Biochemist: The target is mitochondrial import inner membrane translocase subunit Tim13 from Aspergillus fumigatus: MAIWGSSSSNTASSGEADIKTHLMNQVRQEAAVTNARNLIGKVNEHCFEACIPNPGTSLSSAEHTCLSQCMEKYISFWNAVSRGYIARLANERKAYGGGALDASFVQSGESSL

The starting design is a 92-residue minibinder: SEIEKFFRDFIKGVDFERTFSFLENILDFLEKHFSKEESLEIIKDKKERLEEGKSKYESLDPDNEEDIEGLLEIHFSNQIMFAEVEELIKNN

Where do they meet?

Structural biologist: Along the target's helices. Binder helix 1 faces target Leu39, Phe77 and Trp78, helix 2 lies near target Val27 and Glu30, and helix 4 spans target residues from Met24 to Tyr85 and Arg93. All structures and outcomes here are computed, not measured. Each mutant is compared with the template, the best binder so far.

Biochemist: Does Ser77 to Ile damage the interface?

Structural biologist: No, binding likely holds. On helix 4, serine only grazes target Leu89 and Arg93. Isoleucine rests against Leu89, but some packing elsewhere is lost.

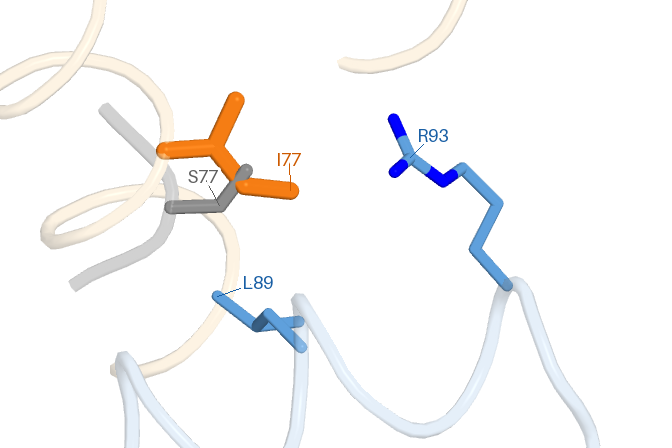
Ser77 to Ile, with the old side chain gray, the new one orange, and target Leu89 and Arg93 blue. These views use one predicted model apiece and draw its polar contacts as dashes; the discussion ignores those that don't recur across predictions.

Biochemist: Consider Phe7 to Tyr, Glu86 to Tyr, Ile89 to Lys and Asn92 to Trp. Do they raise, lower or preserve binding?

Structural biologist: They likely preserve it, in a shifted pose. On helix 1, Tyr7 gives up target Trp78 and Val81 but hydrogen-bonds to the Tyr74 backbone. Near the binder's end, Tyr86 replaces a salt bridge to target Arg28 with a hydrogen bond, and Trp92 covers target Lys20 and Leu23, which Lys89 releases.

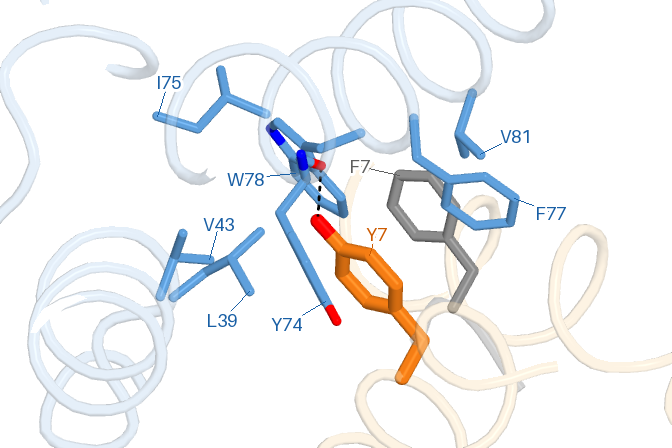
Phe7 to Tyr, with target Leu39, Tyr74, Phe77 and Trp78.

Biochemist: Should Glu73 to Gln count as a gain-of-binding mutant?

Structural biologist: No, it is predicted to be neutral. This helix 4 position still touches target Tyr85. Removing its charge ends both a salt bridge to target Arg88 and a repulsion from Glu92, which may cancel out.

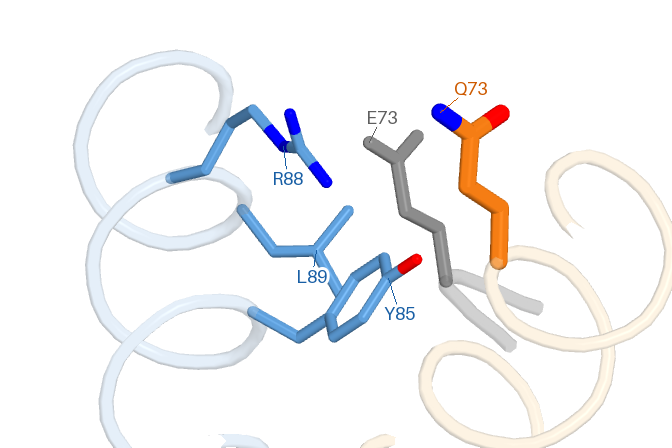
Glu73 to Gln, with target Tyr85 and Arg88.

Biochemist: Do Ile3 to Glu, Val14 to Ile, Asp45 to Glu and Lys46 to Leu harm the interface?

Structural biologist: No, binding is expected to hold. Binder Glu3 keeps isoleucine's contact with target Phe77, and Ile14, in a loop, meets target Asn38 more fully. Neither new helix 3 residue, 45 or 46, steadily touches the target.

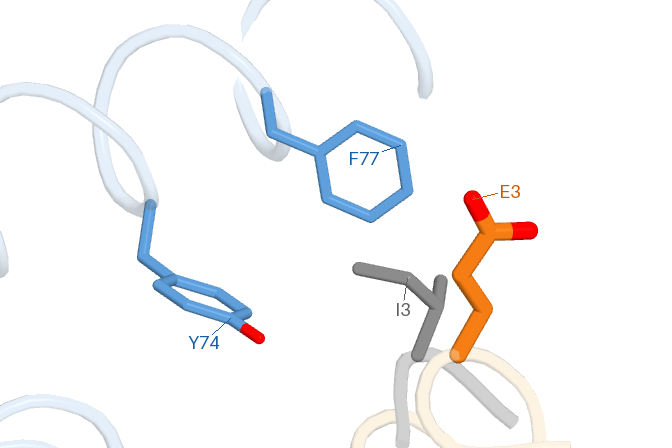
Ile3 to Glu, with target Tyr74 and Phe77.

Biochemist: Take Phe6 to Glu, Arg18 to Leu, Glu73 to Val and Ser77 to Leu. What happens to binding?

Structural biologist: It is predicted to fall sharply, and the binder cannot be placed reliably. In the template, Phe6 nestles against target Leu39, Lys42 and Val43, while Arg18 and Glu73 pair with target Glu30 and Arg88. Putting charge into a greasy patch while removing salt bridges is plausibly costly, though no single substitution can be blamed.

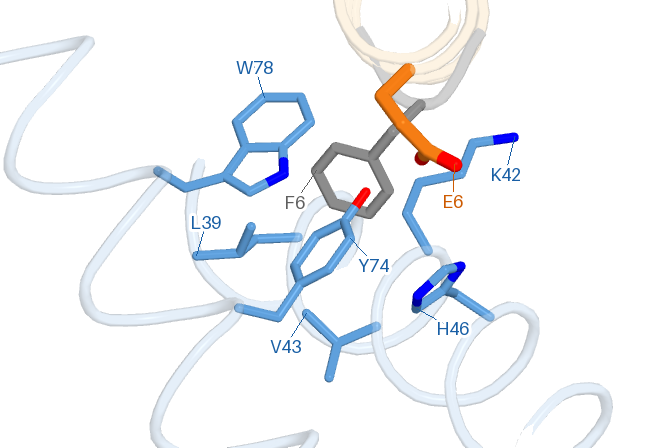
Phe6 to Glu, with target Leu39, Lys42 and Val43.

Biochemist: Is Val14 to Ser with Phe22 to Lys a gain?

Structural biologist: No, it likely loses binding. Ser14 adds a hydrogen bond to target Asn38. On helix 2, however, Phe22 covers target Gln26, Val27 and Glu30, whereas lysine keeps only Glu30. The lost packing may outweigh the new bond.

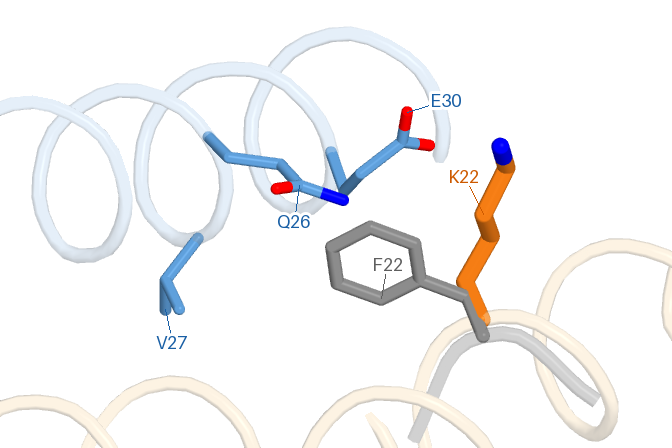
Phe22 to Lys, with target Gln26, Val27 and Glu30.

Biochemist: Can you tell me whether Phe7 to Leu with Lys90 to Glu damages the interface?

Structural biologist: No, it likely benefits binding greatly, and this becomes the template. Leu7 keeps target Phe77 and Trp78 but leaves Val81. On helix 4, Glu90 retains the backbone hydrogen bond to target Lys20 but leaves Met24. Binder Lys5 and Asp9 now reach target His46, so the smaller leucine may let helix 1 settle better, although neither substitution appears alone.

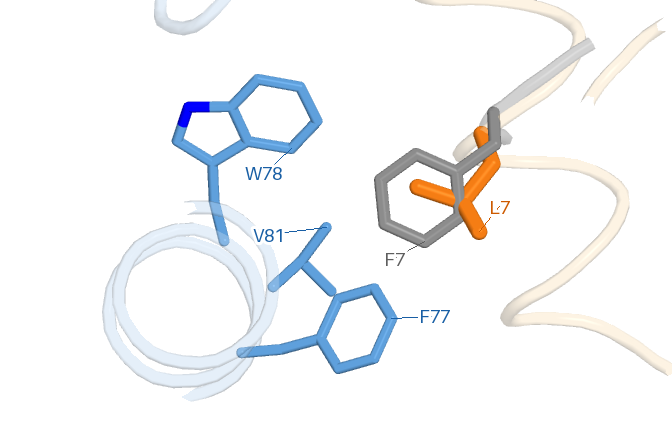
Phe7 to Leu, with target Phe77, Trp78 and Val81.

Biochemist: Consider Ile26 to Phe, Leu72 to Phe, Phe76 to Tyr and Phe82 to Met. Does binding rise, fall or hold?

Structural biologist: It falls steeply in the prediction. Phe72 and Met82 keep their predecessors' partners, and Phe26 adds target Leu23 and Gln26. Tyr76 exchanges target Val81 for Phe105 and a hydrogen bond to Ser82. Helix 1 loses contacts with target His46, so added bulk may unseat the binder, but local contacts hardly explain such a drop.

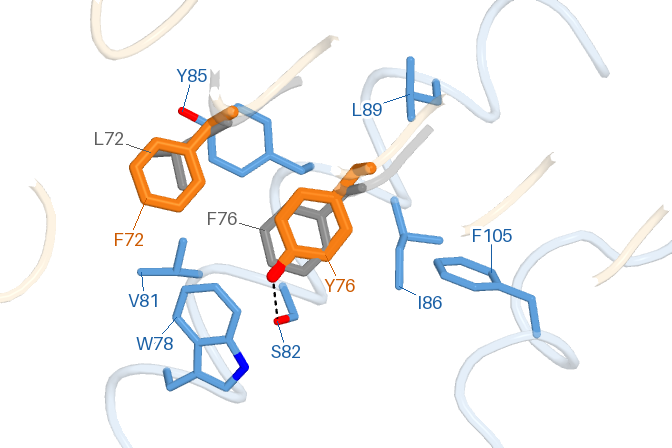
Phe76 to Tyr and Leu72 to Phe, with target Trp78, Ser82 and Tyr85.

Biochemist: Should His33 to Lys be considered a gain?

Structural biologist: Yes, it gains predicted binding and joins the template. Neither side chain at this helix 2 position steadily touches the target. Binder Thr19 and His75 newly meet target Thr34, so the effect may be indirect.

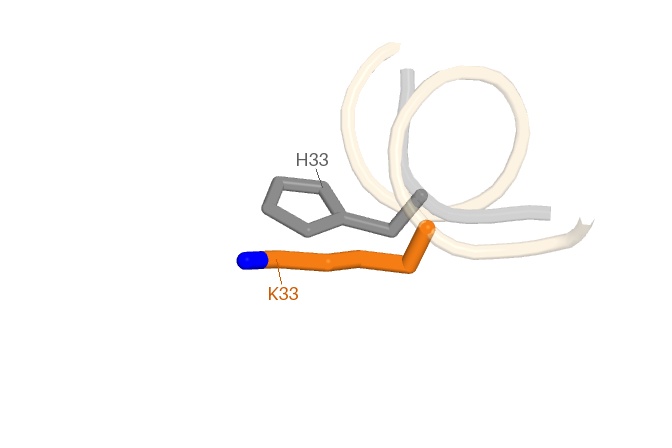
His33 to Lys, with no target residue near enough to draw.

Biochemist: Do Gly13 to Gln, Leu72 to Val, Phe76 to Asn and Glu86 to Trp hurt the interface?

Structural biologist: Yes, binding likely suffers badly, and no dependable arrangement emerges. The template's Gly13 only skims the target, but Leu72 and Phe76 lie against target Trp78 and Tyr85, and Glu86 pairs with target Arg28. Smaller or polar replacements probably cover those rings poorly, though the other substitutions may contribute.

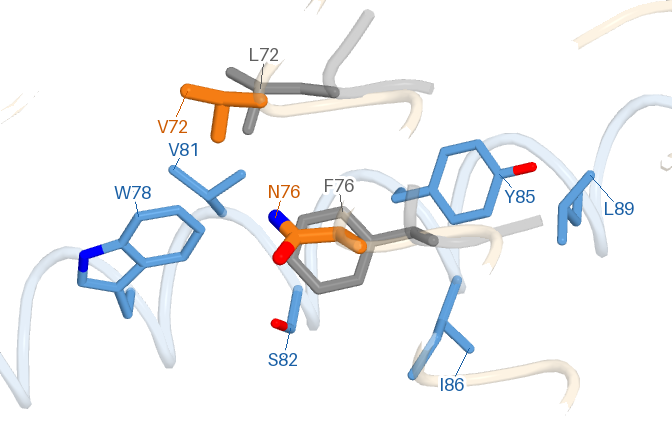
Phe76 to Asn and Leu72 to Val, with target Trp78, Val81 and Tyr85.

Biochemist: Does Glu2 to Asp raise, lower or preserve binding?

Structural biologist: It likely preserves it. At the start of helix 1, glutamate leans on target His46, while the shorter aspartate scarcely reaches it. That contact seems dispensable.

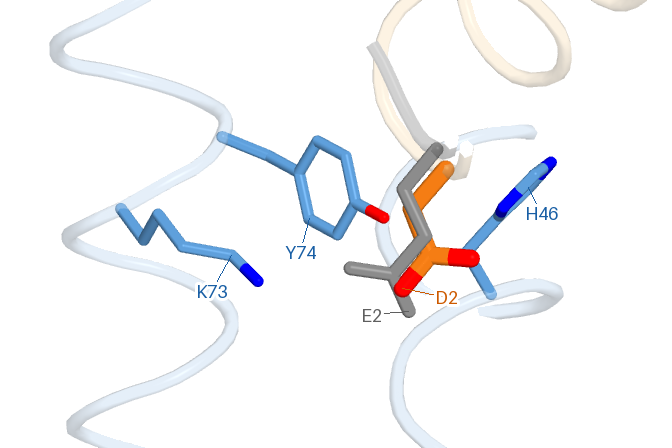
Glu2 to Asp, with target His46, Lys73 and Tyr74.

Biochemist: Is Ser77 to Lys with Phe82 to Tyr a gain-of-binding mutant?

Structural biologist: No, modelled binding is about level. Lys77 trades serine's hydrogen bond to target Arg93 for contact with Leu89. Further along helix 4, Tyr82 keeps target Glu30 and Ala31 and adds Val27, while other contacts slip away.

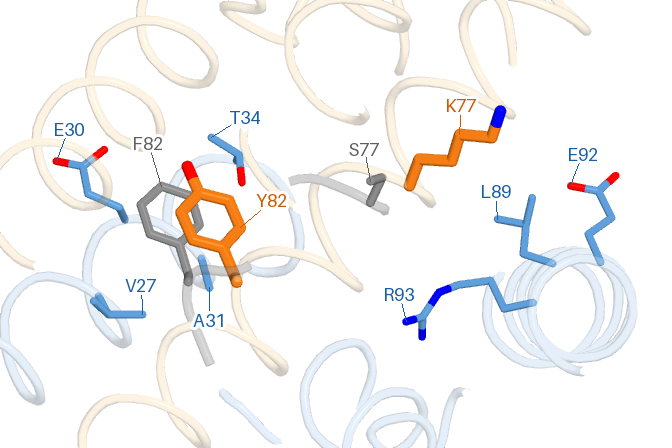
Phe82 to Tyr and Ser77 to Lys, with target Val27, Glu30, Leu89 and Arg93.

Biochemist: Do Ile3 to Met, Val14 to Tyr, Phe82 to Tyr and Glu90 back to Lys damage the interface?

Structural biologist: No, they likely benefit binding, and all enter the template. Met3 adds target Lys73 to Tyr74 and Phe77. Where valine made glancing contact, Tyr14 lies along target Thr34, Asn35 and Asn38, hydrogen-bonding to Thr34. Tyr82 keeps the same partners, and Lys90 regains target Met24. Longer reach at positions 3 and 14 may help, but the credit belongs to the set.

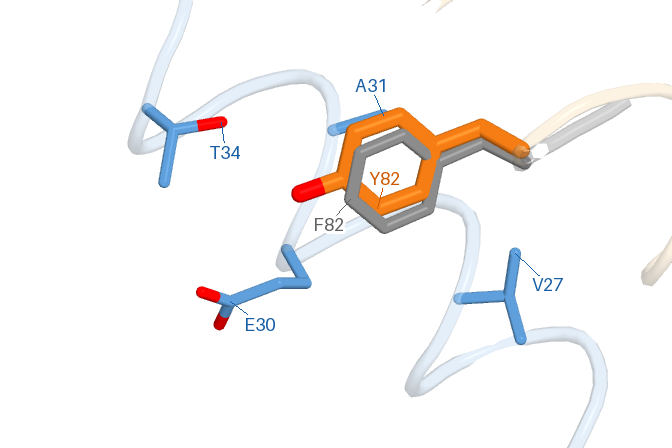
Phe82 to Tyr, with target Glu30 and Ala31.

Biochemist: Consider Met3 to Glu with Tyr14 to Val. How does binding respond?

Structural biologist: It is predicted to dip slightly. Glu3 retains only target Phe77, and Val14 just brushes target Asn38. That suggests a modest joint contribution from methionine and tyrosine.

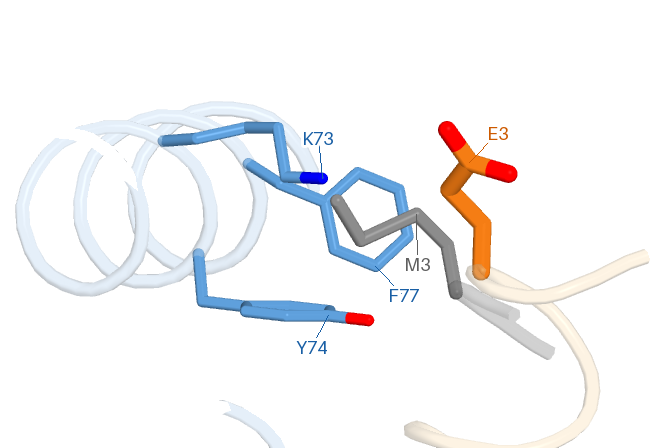
Met3 to Glu, with target Lys73, Tyr74 and Phe77.

Biochemist: Does Gln79 to Met count as a gain?

Structural biologist: No, computed binding is neutral. Glutamine on helix 4 sits against target Asn35, and methionine largely lets go at no apparent cost.

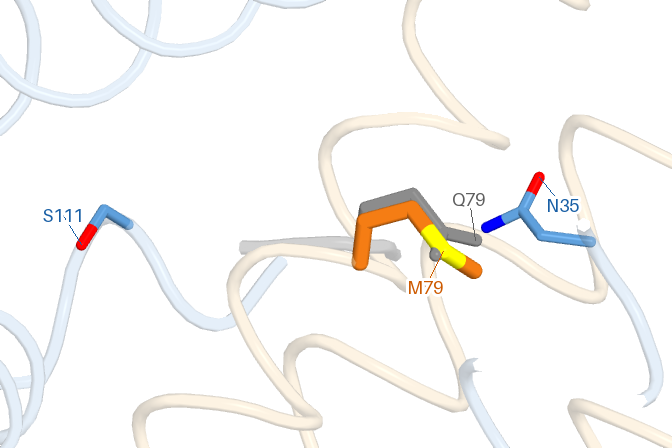
Gln79 to Met, with target Asn35 and Ser111.

Biochemist: Does Phe29 to Ile with Tyr82 to Leu harm the interface?

Structural biologist: Yes, binding likely suffers. On helix 2, Ile29 nearly loses target Leu23, while Leu82 keeps target Ala31 but swaps Glu30 for Val27. Rings may span this surface better than branched chains, though the two effects cannot be separated.

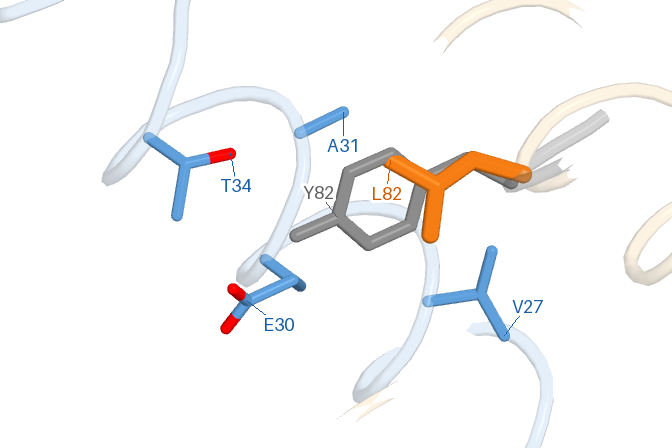
Tyr82 to Leu, with target Val27, Glu30 and Ala31.

Biochemist: Take Leu72 to Val alone. Is binding raised, lowered or preserved?

Structural biologist: Lowered, by prediction. Leucine bridges target Trp78 and Tyr85, whereas valine, one carbon smaller, reaches only Tyr85. Phenylalanine here is also part of a poorer mutant, so fit may matter more than greasiness.

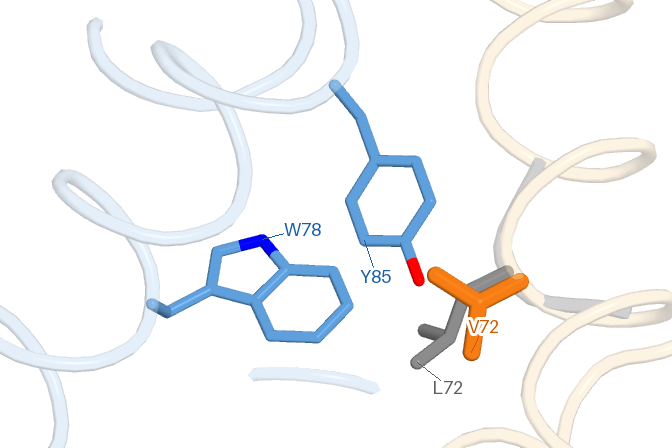
Leu72 to Val, with target Trp78 and Tyr85.

Biochemist: Do Glu2 to Pro, Tyr57 to Phe, His75 to Tyr and Asn91 to Asp amount to a gain?

Structural biologist: No, they are expected to lose binding. Pro2 forfeits this template's salt bridge to target Lys73. Like histidine, Tyr75 on helix 4 meets target Asn35 and Trp78, and binder positions 57 and 91 stay off the interface. Binder Tyr14 also loses its hydrogen bond, but the cause remains unclear.

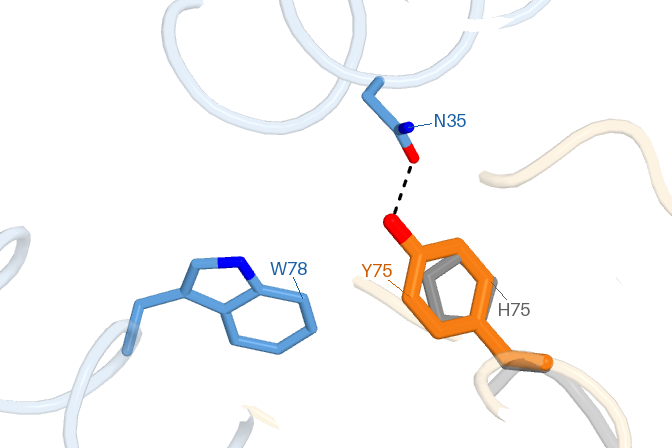
His75 to Tyr, with target Asn35 and Trp78.

Biochemist: Does Tyr14 to His damage the interface?

Structural biologist: No, binding likely holds. Histidine gives up target Asn35 and Asn38 but stays on Thr34, hydrogen-bonding to its backbone. A smaller polar ring seems sufficient.

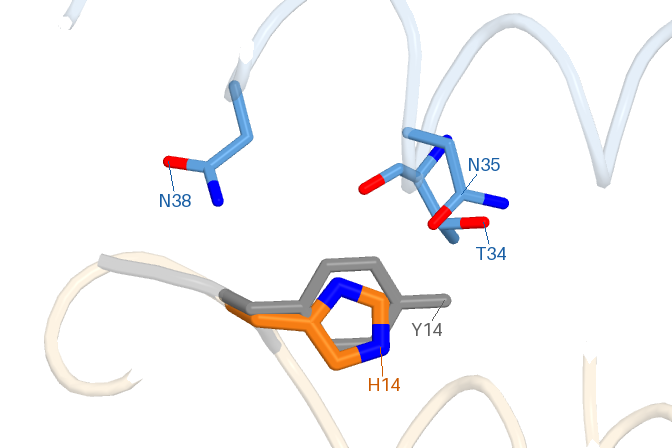
Tyr14 to His, with target Thr34, Asn35 and Asn38.

Biochemist: Which design is best overall?

Structural biologist: The template carrying Met3, Leu7, Tyr14, Lys33 and Tyr82, predicted to bind far better than the start through a confidently modelled interface: SEMEKFLRDFIKGYDFERTFSFLENILDFLEKKFSKEESLEIIKDKKERLEEGKSKYESLDPDNEEDIEGLLEIHFSNQIMYAEVEELIKNN

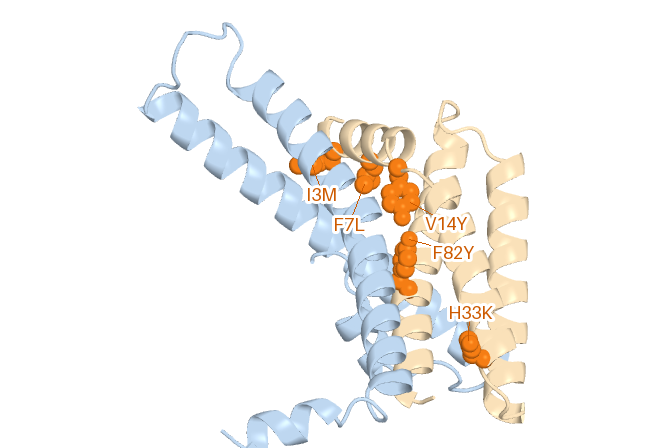
The final complex, with the target pale blue, the binder pale orange, and side chains changed from the start as orange spheres.

Biochemist: What does this target want from a binder?

Structural biologist: The predictions favor hydrophobic side chains that fit around target Leu39, Phe77, Trp78 and Tyr85, supplied by binder Phe6, Leu7, Phe10, Leu72 and Phe76. They also favor rings at binder positions 22, 29 and 82, lysine at 33 and, more mildly, Met3 together with a polar ring at 14. Binder Arg18, Glu84 and Glu86 complement target Glu30, Arg93 and Arg28, while binder positions 77 and 79 tolerate some change.

They argue against shortening Leu72. Less certainly, because those substitutions come in groups, they disfavor charge at binder positions 6 or 22, a more polar residue at 76, and extra bulk against the target's aromatic patch.